# Mutating a nanobody against an iron-sulfur cluster assembly accessory protein

The target was an iron-sulfur cluster assembly accessory protein from Thermodesulfobacteriota.

Target sequence: MLEITVSAEVVKKFKSILSEENNEDAVFRIRETKVGGGCKSHMELRVGIDEREDPDEEQEIKVDGLPFVVSNEVIDSYGEKFSVAADENGMPAVKTPGRMPDCTRPSCSLGSA

Starting nanobody, numbered sequentially along the chain: QVQLVESGGGVVQPGRSLRLSCAASGFTFDDYLMGWYRQAPGKQRELVARIFRGGLTTNYADSVKGRFTISRDNSKNTMYLQMNSLKPEDTAVYYCAARDLFLGSPRYDYWGQGTQVTVSS

Folding the sequences together gives this model.
Amino acid sequence: MLEITVSAEVVKKFKSILSEENNEDAVFRIRETKVGGGCKSHMELRVGIDEREDPDEEQEIKVDGLPFVVSNEVIDSYGEKFSVAADENGMPAVKTPGRMPDCTRPSCSLGSA
Amino acid sequence: QVQLVESGGGVVQPGRSLRLSCAASGFTFDDYLMGWYRQAPGKQRELVARIFRGGLTTNYADSVKGRFTISRDNSKNTMYLQMNSLKPEDTAVYYCAARDLFLGSPRYDYWGQGTQVTVSS
């Protein structure tokens, strides 16, 4: 079962962001993104504003009234538990006890191991 | 280095159509909300249309609904604005803008130089 823990500091920031978005359908999505370039790039999980996509391909939960979505693909790769807390710079950071991002995905064609 | 380059502007008669393009480079296009803004002489810059990263949700200014269509092609790092049934009131400089959805500032991070659209007899 999908489980997302969000720090109180981040909850406050996300509620402010939603109020400014002026979009009733906006959600917070945890997804992979490529960081860096070429073979020195890596995948990491980030959280951002998004919209609901195919309900058959993603799961949604509410955390303190905030809507979060995560795709089935991300859940398959990283597990069902995620945490969101502010980093040293006050930016939302995503952590998971599950798998770490790696370069074996299609976006990194240089790694064969 | 980030670049947003608009093209497709011009001078047309009322009732005609134009298609604007915004070619993007220097950032991960798929991670950004994209938008078209316009500014007429002596007026404030206003939102015309915006499109979310997957292209599923679009928003339009009331003055252009039903006439303008925003779209994006993430494989080409390009956003488009199809402008049909153009009116003299649509005369403005049109700007491409990009906003990072990974929870930085709510402001648009990047802006293009603009392309002039003039609708006159």
């Amino acid at each position: 079962m999908l489980e997302i823990t969000v720090s109180a500091e981040v909850v406050k920031k996300f509620k402010s962001i939603l109020s400014e978005e002026n979009n009733e359908d906006a959600v917070f999505r945890i997804r992979e993104t490529k960081v860096g370039g070429g073979c020195k790039s890596h995948m990491e999980l980030r959280v951002g504003i998004d919209e609901r996509e195919d309900p058959d391909e993603e799961q949604e939960i509410k955390v303190d009234g905030l809507p979060f979505v995560v795709s089935n693909e991300v859940i398959d790769s990283y597990g069902e538990k995620f945490s969101v807390a502010a980093d040293e710079n006050g930016m939302p950071a995503v952590k998971t006890p599950g798998r770490m991002p790696d370069c074996t995905r299609p976006s990194c064609s240089l790694g064969s191991a | 280095q980030v670049q947003l380059v608009e093209s497709g502007g011009g001078v047309v008669q009322p009732g005609r159509s134009l298609r604007l393009s915004c070619a993007a480079s220097g950032f991960t296009f798929d991670d950004y909300l994209m938008g078209w803004y316009r500014q007429a002489p002596g007026k404030q810059r206003e939102l015309v249309a915006r499109i979310f990263r997957g292209g599923l949700t679009t928003n339009y200014a009331d003055s252009v609904k039903g006439r303008f269509t925003i779209s994006r092609d993430n494989s080409k790092n390009t956003m488009y604005l199809q402008m049909n049934s153009l009116k003299p009131e649509d005369t403005a400089v049109y700007y491409c803008a990009a906003r990072d959805l990974f929870l930085g500032s709510p402001r648009y991070d990047y802006w293009g130089q603009g392309t002039q659209v003039t609708v006159s007899s």

All complexes were modelled, so structures and binding outcomes alike are predictions rather than measurements.

## Design 1: F102L

F102L, in CDR3, was predicted to bind more weakly than the starting nanobody, which remained the parent (the best design so far). Binder Phe102 had rested against target Arg31, Thr33, Arg46 and Val47, whereas leucine reached only Thr33 and Arg46. Binder Asp31 also lost its hydrogen bond to target Thr33, and new CDR2 contacts apparently did not compensate.

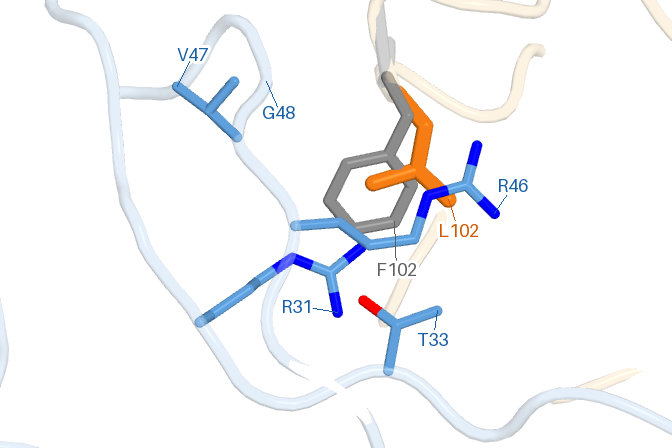
F102L, with the old side chain in gray, the new one in orange, and target Arg31, Thr33, Arg46 and Val47 in blue. The close-ups each come from a single predicted structure, whose polar contacts are dashed; the description keeps to bonds found in a majority of the models.

## Design 2: D31Y

The CDR1 mutation D31Y scored far below the parent. Binder Asp31 had formed a salt bridge with target Arg31 and a hydrogen bond with Thr33. The variant could not be placed reliably, but losing the negative charge beside an arginine was a plausible cause.

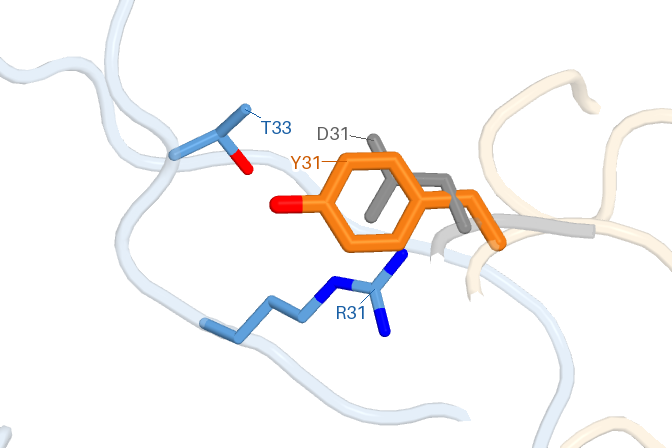
D31Y beside target Arg31 and Thr33.

## Design 3: T57Y/F102W/D109T

With T57Y/F102W/D109T, the modelled interaction got weaker. In the parent, CDR2 Thr57 hydrogen-bonded to target Glu51, Phe102 lay against the target patch around Arg46, and CDR3 Asp109 had no steady partner. The larger rings may have fitted poorly, but the pose was uncertain and no single mutation could be blamed.

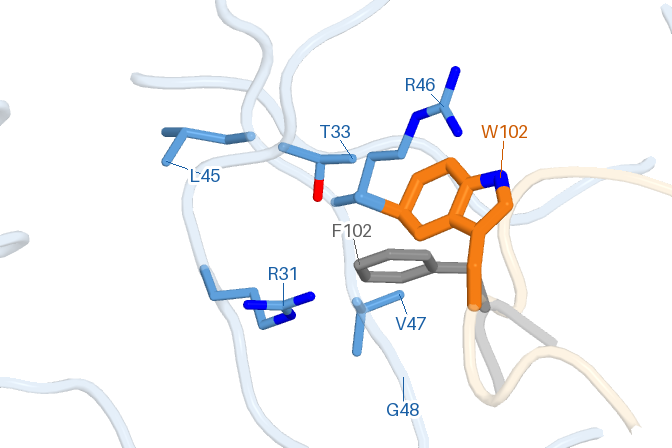
F102W with target Arg31, Thr33, Arg46 and Val47.

## Design 4: R53Y/R99K/F102Y

R53Y/R99K/F102Y was predicted to be severely damaging. Binder Arg53, in CDR2, had formed salt bridges with target Asp50 and Glu53 despite the like charges of nearby Arg29 and Arg31. Binder Arg99, in CDR3, had paired with target Glu21. Disturbing these pairs may have contributed, though no dependable pose emerged and the mutations' effects were entangled.

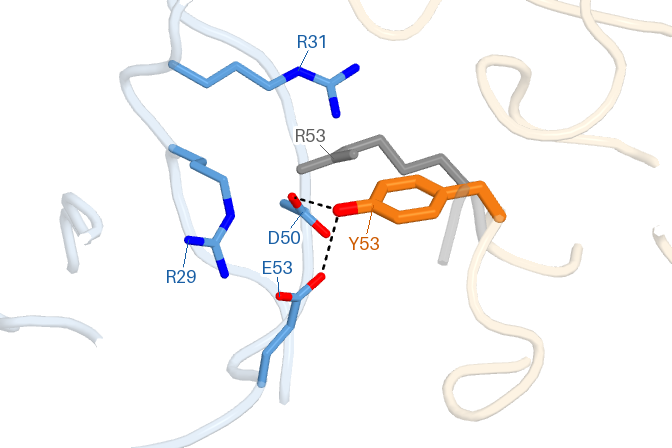
R53Y among target Arg29, Arg31, Asp50 and Glu53.

## Design 5: F52S

The CDR2 mutation F52S was predicted to bind much more weakly. The ring of binder Phe52 had leaned on target Glu51. Serine's placement was uncertain, but it was probably too small to fill that space.

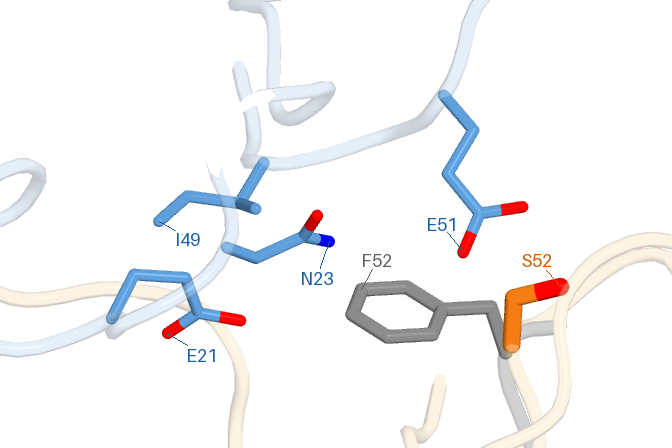
F52S laid onto the parent's pose, near target Glu21, Asn23, Ile49 and Glu51.

## Design 6: F52Y

F52Y made the modelled interaction stronger and became the parent. Binder Tyr52 hydrogen-bonded to target Glu21 and Asn23 and lay against Glu21 and Asp50, while binder Gly55 and Leu56 gained contacts with target Glu51. Tyrosine seemed to suit this polar site by keeping the ring and adding a hydroxyl.

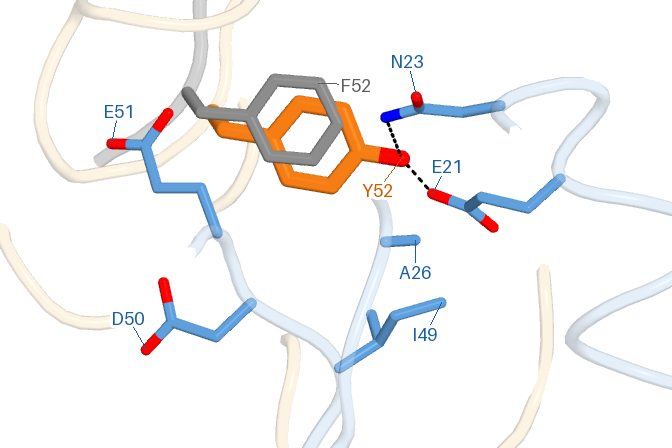
F52Y with target Glu21, Asn23, Asp50 and Glu51.

## Design 7: Y52W

Y52W was predicted to be tolerated without benefit, so tyrosine stayed. Binder Trp52 touched target Glu21, Asn23, Ile49 and Asp50 but lacked tyrosine's hydrogen bonds, and binder Arg50 lost its bond to the Glu21 backbone. Broader packing may have offset these losses.

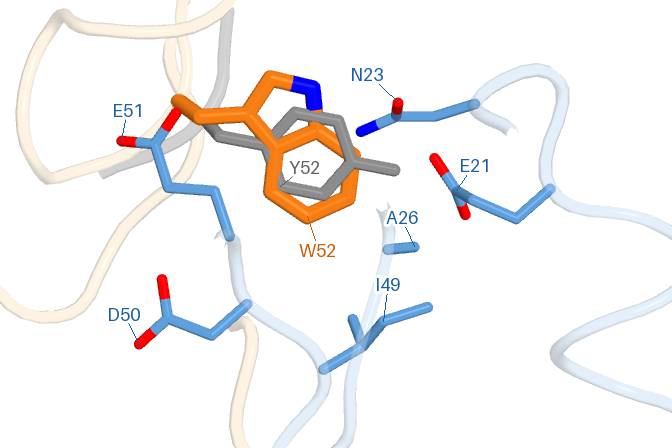
Y52W with target Glu21, Asn23, Ile49 and Asp50.

## Design 8: T57V

T57V scored below the parent. Valine kept the backbone hydrogen bond to target Glu51 and reached Asp25, but lost the side-chain bond to Glu51. Hydrogen bonds from binder Asp31 to target Thr33 and from binder Tyr52 to target Asn23 also disappeared. A wholly nonpolar side chain may have been ill suited to these acidic neighbours.

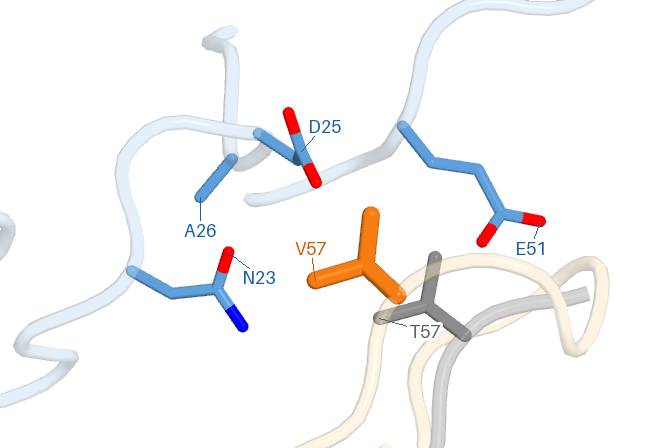
T57V near target Asn23, Asp25 and Glu51.

## Design 9: L33P/Y52W/L101W

The modelled interaction got much weaker with L33P/Y52W/L101W. In the parent, CDR1 Leu33 only grazed target Glu21, while CDR3 Leu101 held target Ile49 through packing and a backbone hydrogen bond. The variant had no reliable pose. Since Y52W alone was tolerated, backbone strain from proline or crowding at position 101 seemed likelier causes.

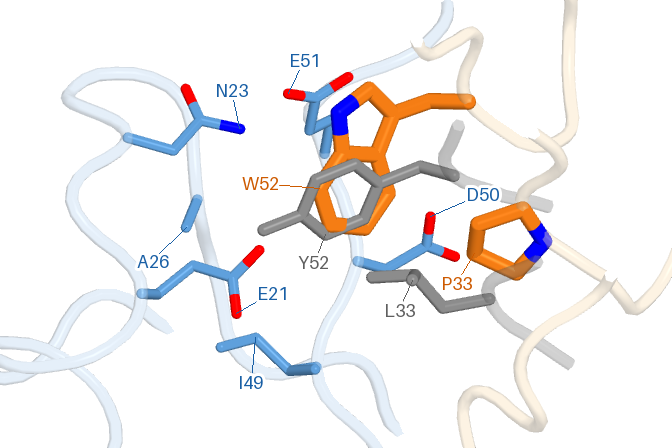
Y52W and L33P with target Glu21, Asn23, Ile49 and Glu51.

## Design 10: F102Y

On its own, F102Y was predicted to be highly damaging. Binder Tyr102 kept contact with target Arg46 but lost Arg31, Thr33, Val47 and Gly48, and binder Asp31 no longer bonded to Thr33. The added hydroxyl probably kept the ring from settling into this patch.

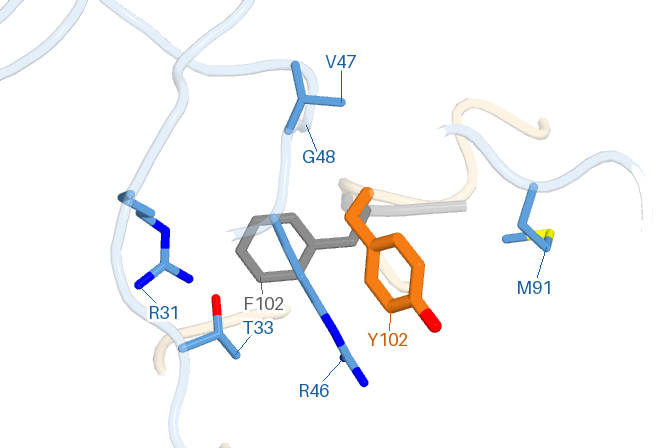
F102Y with target Arg31, Thr33, Arg46, Val47 and Gly48.

## Design 11: G54V

G54V, in CDR2, was predicted to bind more tightly and joined F52Y in the parent. Binder Val54 kept the backbone hydrogen bond to target Glu51 and added packing against Glu51 and Glu53, presumably covering surface that glycine had left open. Binder Arg50 also gained a hydrogen bond to the backbone of target Asn22.

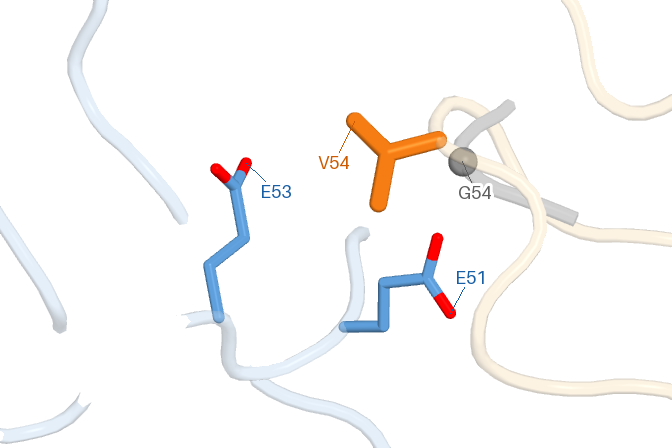
G54V beside target Glu51 and Glu53.

## Design 12: T57S

T57S scored level with the parent and was not adopted. Serine kept the packing and backbone bond with target Glu51 but lost the side-chain bond, while binder Arg53 gained a backbone bond to Glu51. Valine had lost the same side-chain bond and fared worse, suggesting that small size or polarity mattered more than that bond.

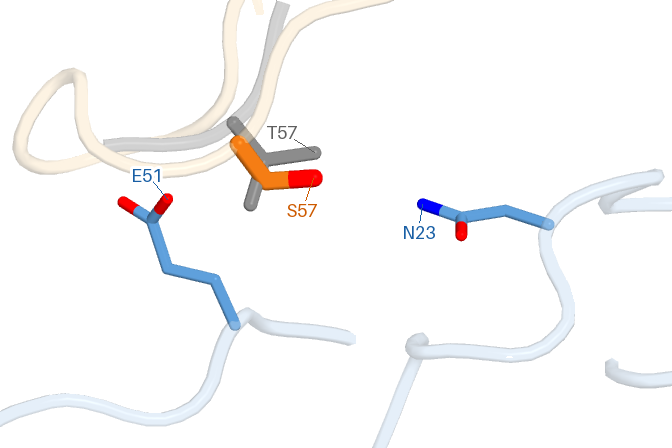
T57S near target Asn23 and Glu51.

## Design 13: F102L

In the parent carrying F52Y/G54V, F102L was predicted to be tolerated, though it was not kept. The losses matched those of design 1, but this time binder Leu103 gained contact with target Gly48 and Ile49. That may have compensated, a reminder that a mutation's effect can depend on its background.

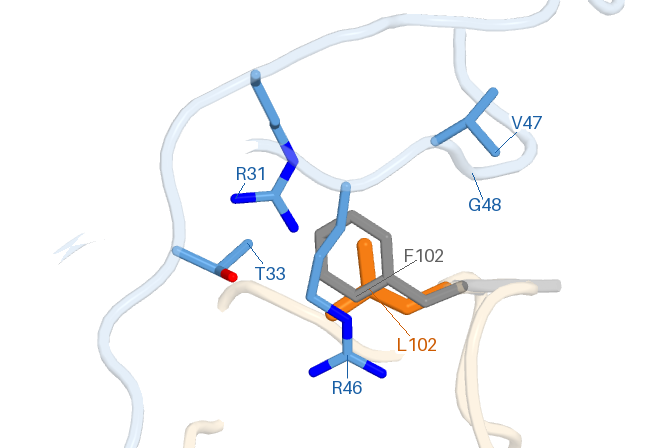
F102L with target Arg31, Thr33, Arg46 and Gly48.

## Design 14: P106S

The CDR3 mutation P106S left the modelled interaction about as strong and was set aside. Binder Pro106 had no steady partner, whereas serine hydrogen-bonded to target Glu20, and binder Arg53 gained a backbone bond to target Glu51. Greater loop flexibility or competition from water may have cancelled the gains.

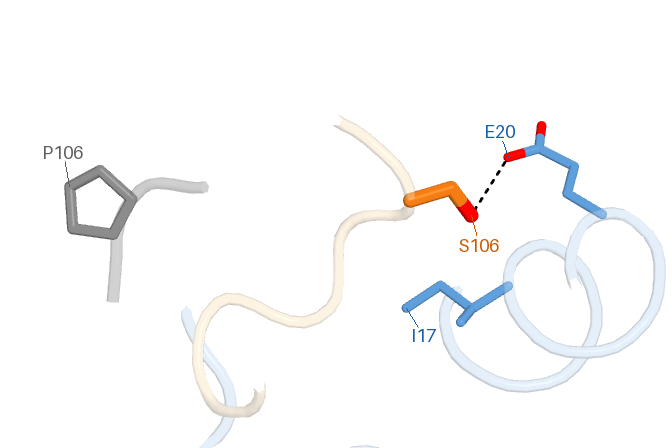
P106S, with the parent laid onto the new pose, near target Ile17 and Glu20.

## Design 15: L56K/L103Y/S105A

L56K/L103Y/S105A was predicted to bind more weakly. In CDR2, Lys56 added a hydrogen bond to the backbone of target Glu53. In CDR3, Tyr103 settled against target Met91, where leucine had only brushed Lys13, Ile17 and Met91, and position 105 still lacked steady contact. However, binder Asp31 and Arg50 lost their bonds to target Thr33 and Asn22, respectively. Those losses may have dominated, but could not be traced to one mutation.

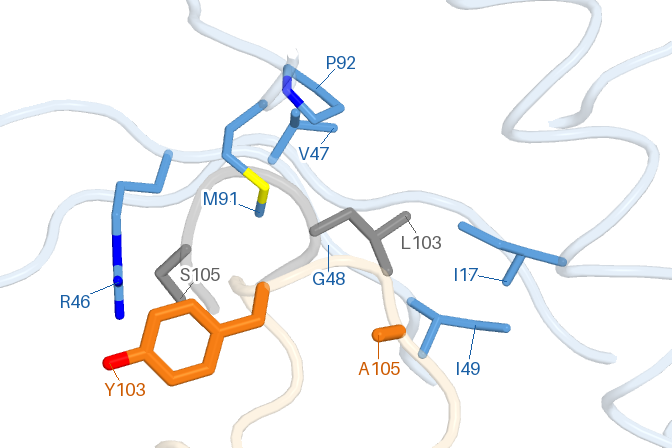
L103Y and S105A with target Ile17, Val47, Ile49 and Met91.

## Design 16: R99K

R99K weakened the modelled interaction. Binder Arg99 had formed a salt bridge with target Glu21, while lysine found no lasting partner. Charge alone seemed insufficient without arginine's longer reach and forked tip.

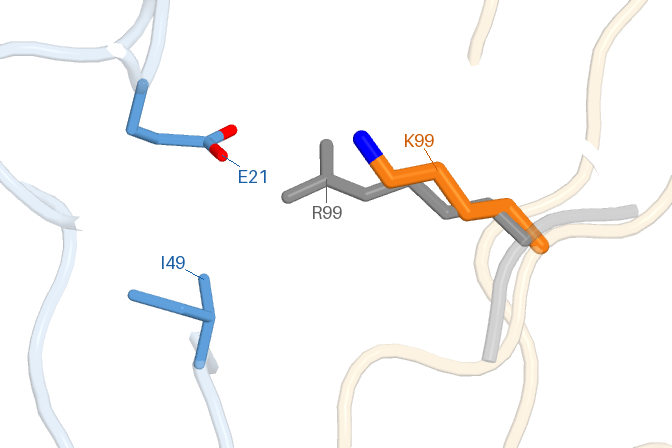
R99K near target Glu21 and Ile49.

## Design 17: L56I/T57S/D109T

L56I/T57S/D109T was predicted to be highly advantageous, and all were kept. Binder Ile56 preserved leucine's contacts with target Glu51 and Glu53, binder Ser57 behaved as in design 12, and position 109 still had no steady partner. Elsewhere, binder Arg53 gained a backbone bond to target Glu51, and binder Leu103 met target Gly48 and Ile49. T57S alone had been neutral, pointing to the other mutations or the combination, but the contacts did not explain so large a gain.

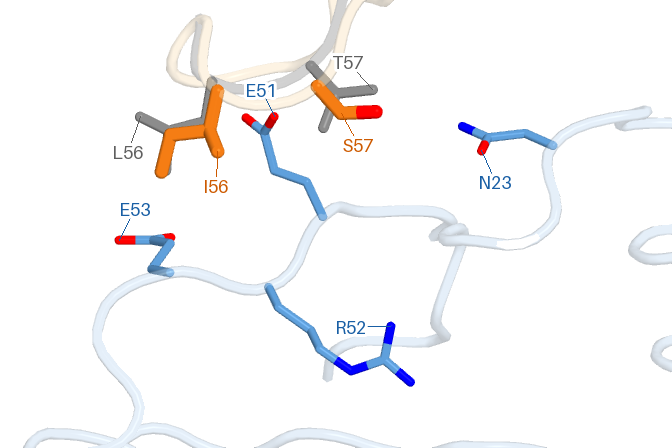
L56I and T57S with target Asn23, Glu51, Arg52 and Glu53.

## Final design: F52Y/G54V/L56I/T57S/D109T

Design 17 was the best overall. It was predicted to bind far more tightly than the starting nanobody, through a confidently modelled interface.

Final sequence: QVQLVESGGGVVQPGRSLRLSCAASGFTFDDYLMGWYRQAPGKQRELVARIYRVGISTNYADSVKGRFTISRDNSKNTMYLQMNSLKPEDTAVYYCAARDLFLGSPRYTYWGQGTQVTVSS

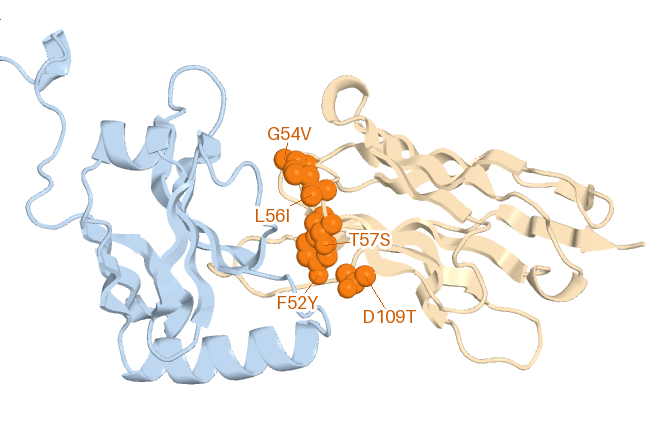
The final complex, with the target pale blue, the binder pale orange and the mutated side chains as orange spheres.

## What this target wanted from a binder

The predictions favored a CDR2 whose backbone, from positions 53 to 57, hydrogen-bonded to target Glu51. Binder position 52 did best with tyrosine or tryptophan, 54 with valine rather than glycine, and 57 with a small hydroxyl-bearing residue. Ile56 and Thr109 were favored as a set with Ser57.

In CDR3, binder Leu101, Phe102 and Leu103 laid hydrophobic side chains along the target strand from Arg46 to Ile49, with the leucines also pairing backbone to backbone. Phenylalanine was the most dependable choice at 102, where leucine was tolerated in only one background. Salt bridges completed the interface, joining binder Asp31 to target Arg31, binder Arg53 to target Asp50 and Glu53, and binder Arg99 and Arg107 to target Glu21.

The predictions argued most strongly against tyrosine at binder position 31 or 102 and serine at 52, and also against valine at 57 and lysine at 99.